The binder covered a largely hydrophobic surface of an SRPBCC family protein from Bacteroidota. Target helices rich in leucine, phenylalanine and methionine formed much of this surface, with strands and loops along one side. The binder was a 72-residue minibinder with two helices.

Target sequence: MSKTHVTGESCFINKPADAVFDLFSDFSRLADTLPEEHKDKVTITQDTILANAQGMQVGVKVTERQAPSLIVMEQHGSVPFSFNLYVHIRPQEEGCRLQLELDAQLNMMMKMMLGGKLQEFVNQFTSKLAEGLNK

Starting binder sequence: DDDEEAAAFARRFADELVEEAMEEFRRRFGGDDDDDDDERREILERLISFLKNLFPLLLHFFLRAVRRFRNQ

Here is the predicted structure of the unmutated complex.
Amino acid sequence: MSKTHVTGESCFINKPADAVFDLFSDFSRLADTLPEEHKDKVTITQDTILANAQGMQVGVKVTERQAPSLIVMEQHGSVPFSFNLYVHIRPQEEGCRLQLELDAQLNMMMKMMLGGKLQEFVNQFTSKLAEGLNK
Amino acid sequence: DDDEEAAAFARRFADELVEEAMEEFRRRFGGDDDDDDDERREILERLISFLKNLFPLLLHFFLRAVRRFRNQ
Repeated sequence: MSKTHVTGESCFINKPADAVFDLFSDFSRLADTLPEEHKDKVTITQDTILANAQGMQVGVKVTERQAPSLIVMEQHGSVPFSFNLYVHIRPQEEGCRLQLELDAQLNMMMKMMLGGKLQEFVNQFTSKLAEGLNK
Repeated sequence: DDDEEAAAFARRFADELVEEAMEEFRRRFGGDDDDDDDERREILERLISFLKNLFPLLLHFFLRAVRRFRNQ
């Protein structure tokens, strides 16, 4: 196992940093956003989200919240590799910048199979989150 | 609409990742029978199951949450 580190591009969000941070301050407040067809597949607590399918369960667990600028999540459940996902929210002017950073512990096989896709994932996921936040 | 676009993105990204991971596995590790193949196959199966079945649900959840967010 070795550490793979990727840092995404930042995206400007037209909302204050504390508003963006508050969205993730208690995951149970997001339960109402689950589609009805997913509600029996996902378990949510203040700090965890766990998706369940056919006896497997994987998700994320928040390990640190530093309002308004940082949320750290790690793997939760039966995820096949260890990771930390850093959600940076940096105040800028009347809004903020959102940036994701990922550390993953991947063995050689997983590194080869995923290639550069982790970098692409972090960039595209950040962009899609920003699109939703900027509505 | 917006939720359908978020779900489609999550499924499409996950499917592409699975396809590329499987292709890379076949290129580098496929075909040979040795003791390490059983361990590699188990790791592959867990990774693919995660990417196919669970990762899109997690991705869609966050994308939907931010799209329904309202600054109060």

All structures and outcomes here were computed, and none was tested by experiment. Each mutant was made from the best design so far, initially the starting binder, and compared with it. Mutations always refer to the binder, and the residues they touch belong to the target.

Ala65→His changed a small second-helix residue that rested on target Leu30. Against the best design so far, predicted binding was weaker. The histidine reached Leu23 and Arg29 as well and hydrogen-bonded to the Leu23 backbone, but binder Phe61 shifted away from target Ile44 and Ile49. The ring was probably too bulky for this spot.

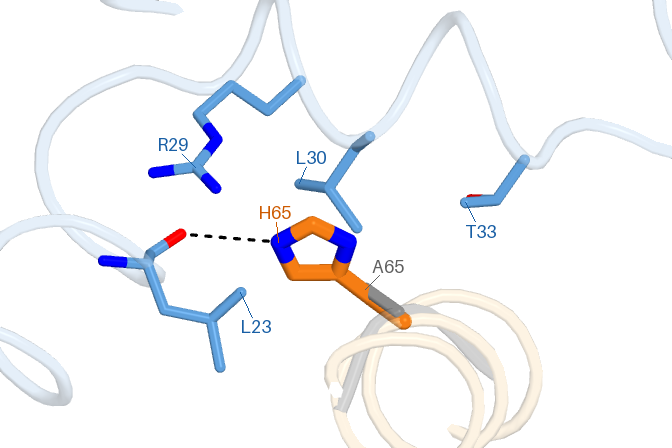
Ala65→His near target Leu23, Arg29 and Leu30, with the old side chain gray, the new one orange and target residues blue. Each close-up shows one of several predicted models, with close polar atoms joined by dashes; the discussion ignores those that don't recur across predictions.

Phe69→Trp enlarged a ring in the binder's tail that lay against Lys15, Ala19, Leu23 and Leu133. The predicted outcome was a wash, and the mutation was not kept. Tryptophan touched the same residues, suggesting that either ring could cover this patch.

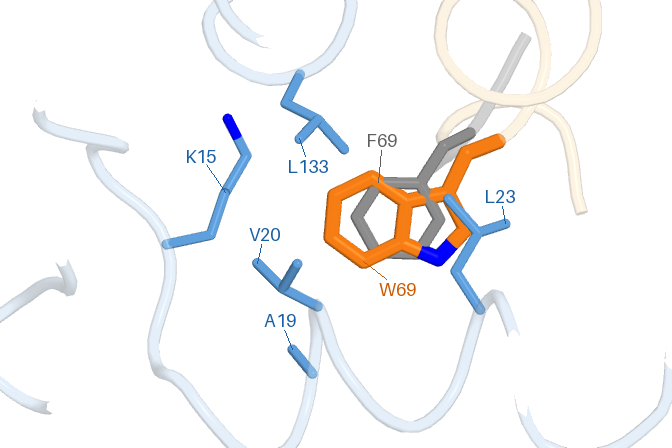
Phe69→Trp with target Lys15, Ala19, Leu23 and Leu133.

Arg64→Gln shortened a second-helix side chain that hydrogen-bonded to the Thr33 backbone and lay along Thr33 and Pro35. The variant probably bound worse, according to the prediction. Glutamine kept only the packing with Thr33. It may have offered this stretch less nonpolar surface than the long stem of arginine did.

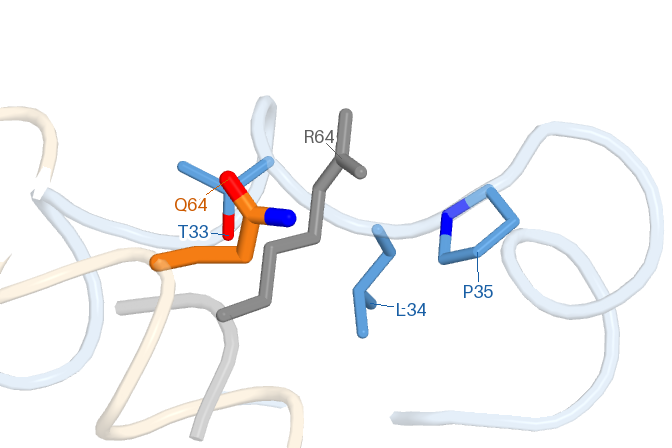
Arg64→Gln with target Thr33, Leu34 and Pro35.

The mutant Phe25→His/Leu47→Ala/Phe61→Tyr altered both helices. Phe25 had touched Met109 and Met113, Leu47 had touched Phe81 and Met113, and Phe61 had sat among Leu30, Leu34, Ile44 and Ile49. Predicted binding was preserved, and the set was not adopted. His25 retained Met113, Ala47 met Pro80, Phe81 and Met110, and Tyr61 lay against Leu34 and Val42 with a hydrogen bond to His38. Gains and losses may have offset each other.

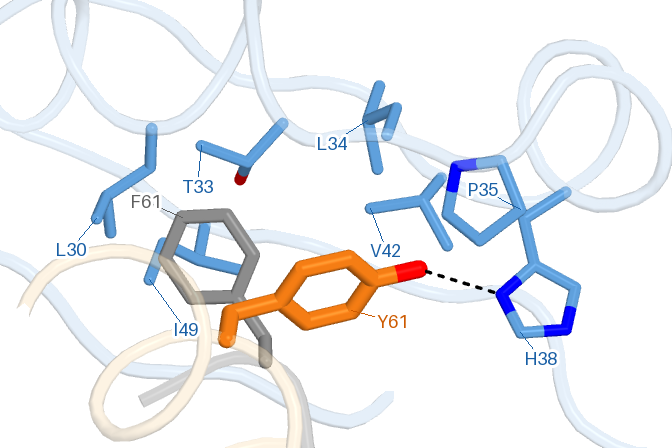
Phe61→Tyr with target Leu30, Leu34, His38, Val42 and Ile49.

Asp2→His/Ala21→Met/Phe62→Leu replaced a salt-bridge partner of Lys135, a small neighbor of Met113, and a ring surrounded by Phe24, Phe27, Ile49, Val60, Met73 and Phe125. The modelled interaction lost strength. The salt bridge disappeared, Met21 still touched Met113, and Leu62 reached only Phe125. An underfilled hydrophobic pocket was a plausible cause, though the mutations were not tested separately.

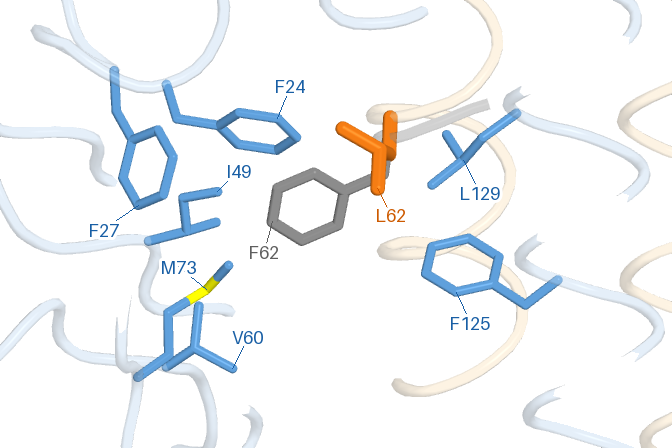
Phe62→Leu with target Phe24, Phe27, Ile49, Val60 and Phe125.

Arg67→Gln removed a charge near the end of the second helix, where arginine paired with Glu131 and touched Gly132 but also sat near the positive Lys135. Predicted binding was equivalent, so arginine stayed. Glutamine made no lasting contact with the target. Losing an attraction and a repulsion together may have cost little.

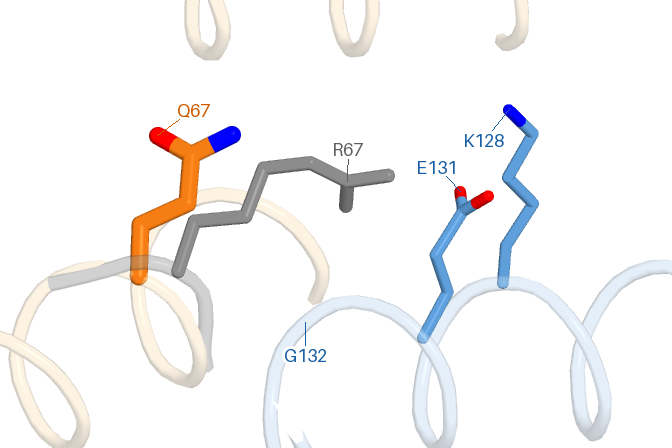
Arg67→Gln with target Lys128, Glu131 and Gly132.

Phe55→Tyr/Phe61→Tyr/Arg64→Tyr placed tyrosines along the second helix. Phe55 had rested on Phe121, Phe61 in the cluster around Leu30 and Ile49, and Arg64 on Thr33 and Pro35. The predicted outcome was a large loss. The tyrosines hydrogen-bonded to the Phe121 backbone, His38 and the Thr33 backbone, respectively, but position 61 left Ile44 and Ile49, and position 64 left Pro35. The hydrogen bonds may not have repaid the cost of burying hydroxyls and disturbing the packing.

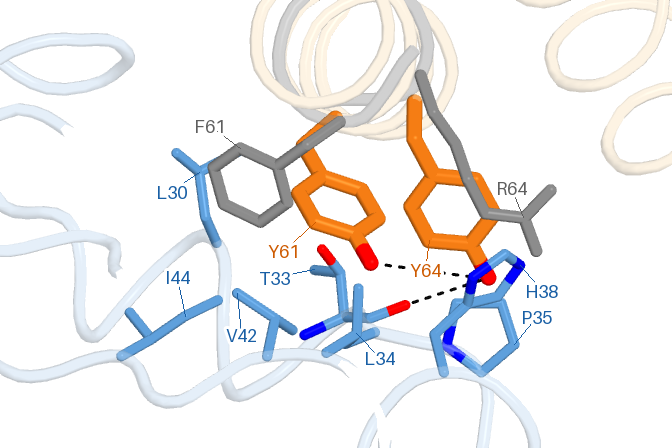
Phe61→Tyr and Arg64→Tyr with target Leu30, Thr33, Leu34, Pro35 and His38.

Leu17→His/Phe61→Tyr/Asn71→Thr changed a first-helix contact with Lys117, the ring beside Ile44 and Ile49, and a tail contact with Lys15. This variant was expected to bind far worse. His17 added a hydrogen bond to Glu120, Tyr61 again turned toward His38, and Thr71 had no stable partner. Since Tyr61 had also appeared in a neutral mutant, the other mutations or the combination probably mattered.

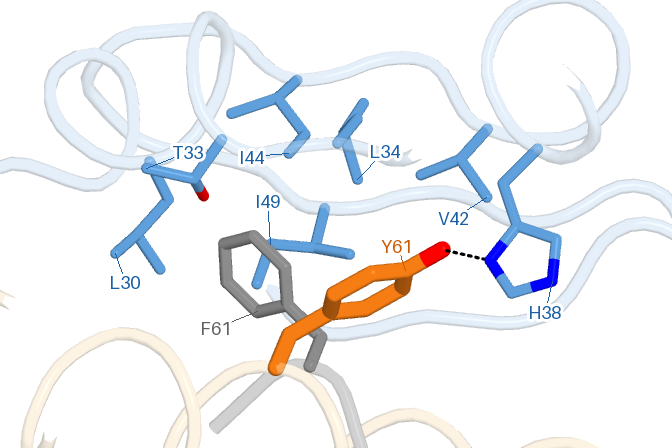
Phe61→Tyr with target Leu34, His38, Val42, Ile44 and Ile49.

Phe55→Trp enlarged the second-helix ring that rested on Phe121. In the model, target binding was diminished. Tryptophan still touched only Phe121, so the contacts did not explain the decline.

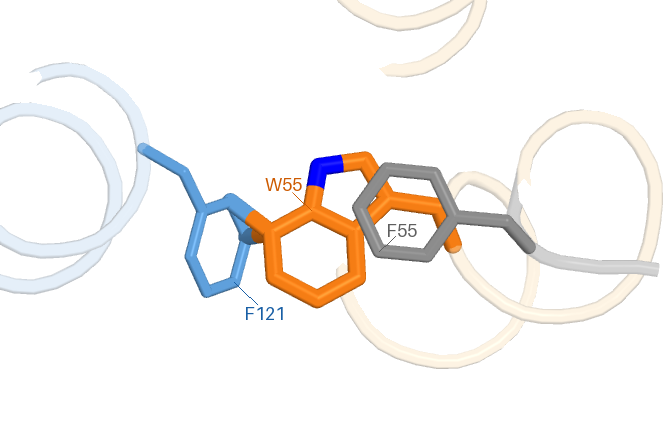
Phe55→Trp with target Phe121.

Phe9→Leu shrank a first-helix residue lying across Gln124 and Lys128. The computed interaction lost strength against the best design so far. Leucine retained Lys128 but not Gln124. A flat ring probably covered the stems of these long polar side chains more fully.

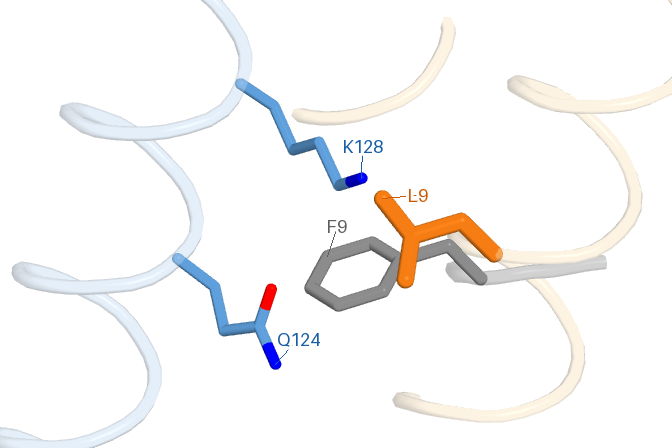
Phe9→Leu with target Gln124 and Lys128.

Val66→Asn put an amide in the second helix where valine sat among Leu23, Leu129, Gly132 and Leu133. Predicted binding was much weaker. Asparagine hydrogen-bonded to the backbone of Gly132 and Leu133 but lost Leu23 and Leu129. A polar group seemed a poor substitute for a compact hydrophobe in this leucine-lined hollow.

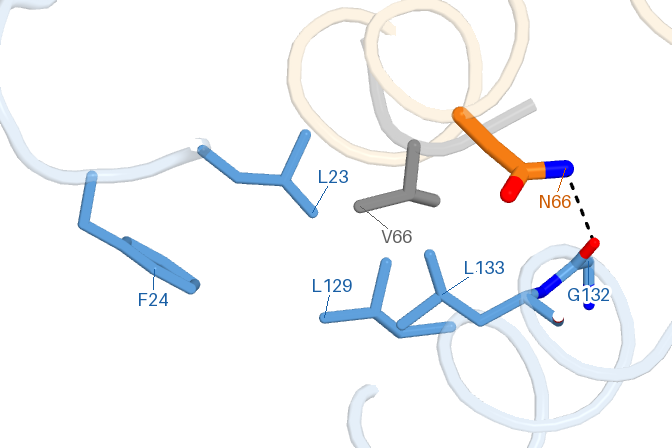
Val66→Asn with target Leu23, Leu129, Gly132 and Leu133.

Phe13→Asn/Phe55→Met/Val66→Leu changed a first-helix ring touching Glu120, Phe121 and Gln124, the other ring on Phe121, and the valine in that hollow. The computed result was a large loss. The binder could not be placed reliably, so no new contacts could be read. Removing both aromatic partners of Phe121, one in favor of a polar residue, may have contributed, as may crowding at position 66.

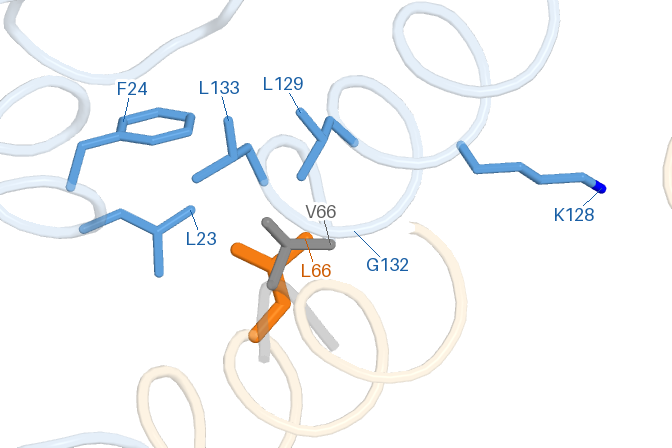
Val66→Leu with target Leu23, Phe24, Leu129 and Leu133.

Leu44→Ile/Arg68→Leu/Asn71→Gln altered residues that touched Met113, Thr33 and Lys15, respectively. The prediction was that this variant probably bound worse. Ile44 added Met109, Leu68 stayed on Thr33, and Gln71 no longer held Lys15. These modest changes did not point to a clear cause.

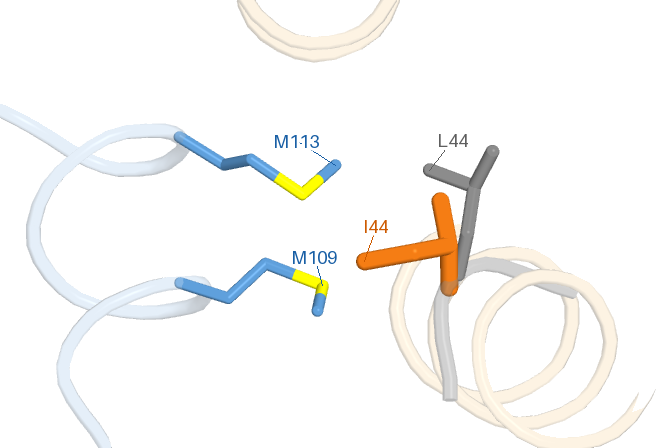
Leu44→Ile with target Met109 and Met113.

Leu63→Phe introduced a ring where the second helix met Phe125, Lys128 and Leu129. Modelled binding was diminished. Phenylalanine kept Lys128 and Leu129 but lost Phe125, and farther along the helix binder Leu54 left target Ala51 and Asn52. The larger side chain may have nudged the helix out of position.

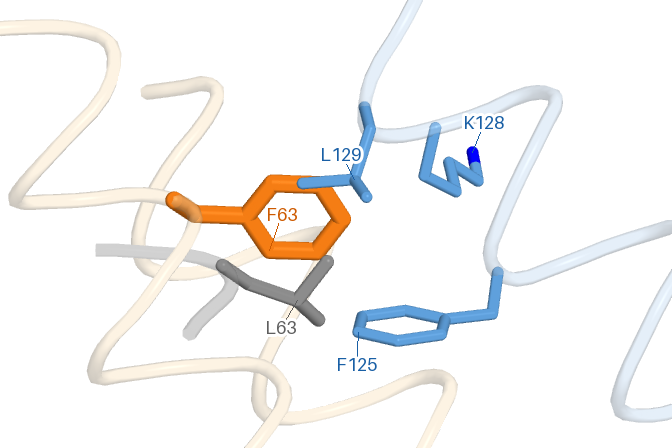
Leu63→Phe with target Phe125, Lys128 and Leu129.

Leu54→Gly/His60→Phe/Phe69→Trp changed the second helix and the tail. Leu54 had lain against Ala51, Asn52, Ala53, Met56 and Val58, His60 had only grazed Pro35, and Phe69 had covered the patch around Leu23 and Leu133. The predicted interaction gained strength, and this mutant became the best design so far. Gly54 made only faint contact, Phe60 settled on His38, and Trp69 kept its predecessor's partners. Binder Leu58 also reached target Ile49, and binder Phe62 reached target Leu30. Less bulk at 54 may have let the helix seat better, while Phe60 added nonpolar contact. Trp69 had been neutral alone, which pointed toward the other two mutations without separating them.

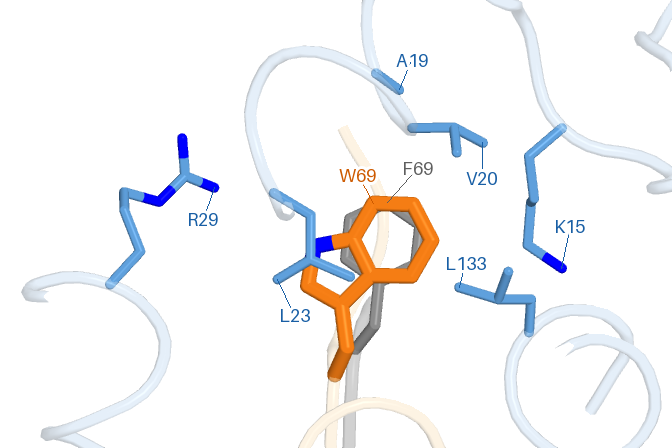
Phe69→Trp with target Lys15, Ala19, Leu23 and Leu133.

Phe13→Leu, made on that new background, reduced the first-helix residue touching Glu120, Phe121 and Gln124. Predicted binding was stronger, and the mutation was carried forward. Leucine gave up Glu120 and reached Phe125, while binder Leu17 gained target Leu114 and Phe121. A smaller side chain that was still hydrophobic probably let the helix fit more closely against this nonpolar surface.

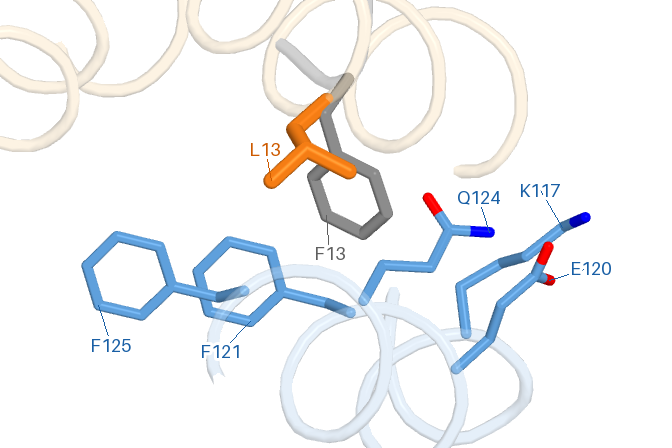
Phe13→Leu with target Glu120, Phe121, Gln124 and Phe125.

Arg28→His/Asn53→His/Leu57→Met changed a first-helix contact with Met112, a second-helix contact with Gln54, and a leucine that touched Lys41, Val42 and Ala51. Relative to the best design so far, the computed outcome was a wash, and the set was not kept. Both histidines retained the old partners, and Met57 lost Val42 but held the others. Largely unchanged packing was consistent with the neutral result.

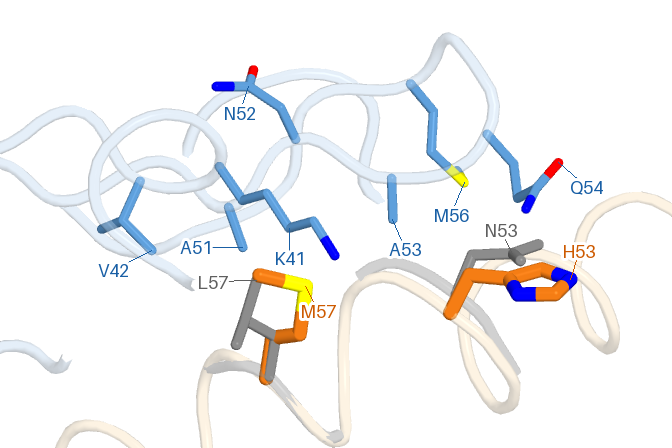
Leu57→Met and Asn53→His with target Lys41, Val42, Ala51 and Gln54.

Arg64→Leu replaced the arginine that now lay on Leu34 and Pro35 and still hydrogen-bonded to the Thr33 backbone. The variant was predicted to bind about equally, so arginine remained. Leucine kept only Leu34, while binder Arg68 picked up target Pro35. On this background the hydrogen bond appeared dispensable. The contrast with glutamine suggested that nonpolar contact mattered here, although the two were tested on different designs.

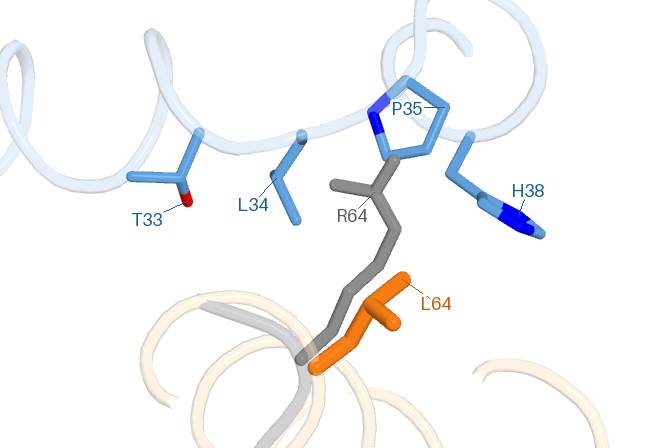
Arg64→Leu with target Thr33, Leu34 and Pro35.

The best design overall carried Phe13→Leu/Leu54→Gly/His60→Phe/Phe69→Trp. It was predicted to bind far better than the starting binder, and its interface was modelled with confidence.

Final binder sequence: DDDEEAAAFARRLADELVEEAMEEFRRRFGGDDDDDDDERREILERLISFLKNGFPLLLFFFLRAVRRWRNQ

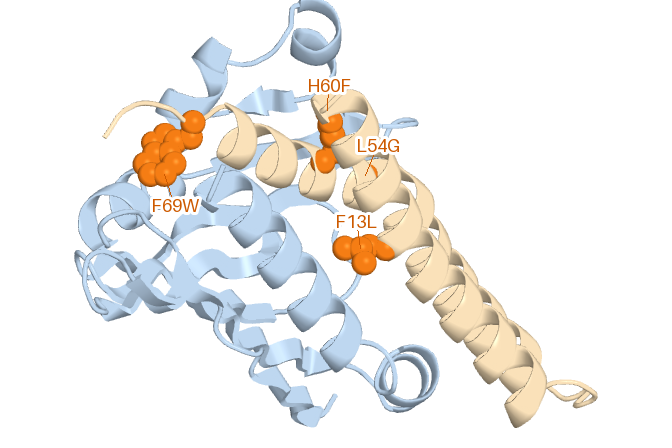
The whole final complex, with the target pale blue, the binder pale orange and the side chains that differ from the start as orange spheres.

Taken together, the predictions favored closely fitted hydrophobic side chains along the binder's second helix. Phe61 and Phe62 filled the region around target Phe27, Leu30 and Ile49, while Phe55, Leu59 and Leu63 covered target Phe121, Phe125 and Leu129. Position 65 favored alanine over histidine, position 66 favored compact, nonpolar valine, and position 69 accepted either phenylalanine or tryptophan. Glycine at 54 and phenylalanine at 60 were favored as part of a set. On the first helix, the predictions favored a ring at 9, across target Gln124 and Lys128, and leucine at 13, against target Phe121 and Phe125. Binder Phe25, Phe29, Ile43 and Leu47 covered the methionine-rich stretch from target Met109 to Met113.

The predictions argued against extra bulk at binder positions 55, 63 and 65, a polar residue at 66 and glutamine at 64, and more tentatively against shrinking Phe62. The salt bridge from binder Arg67 was dispensable, and no mutant that introduced a hydrogen bond improved predicted binding. Above all, the predictions favored nonpolar side chains sized to each hollow of this target.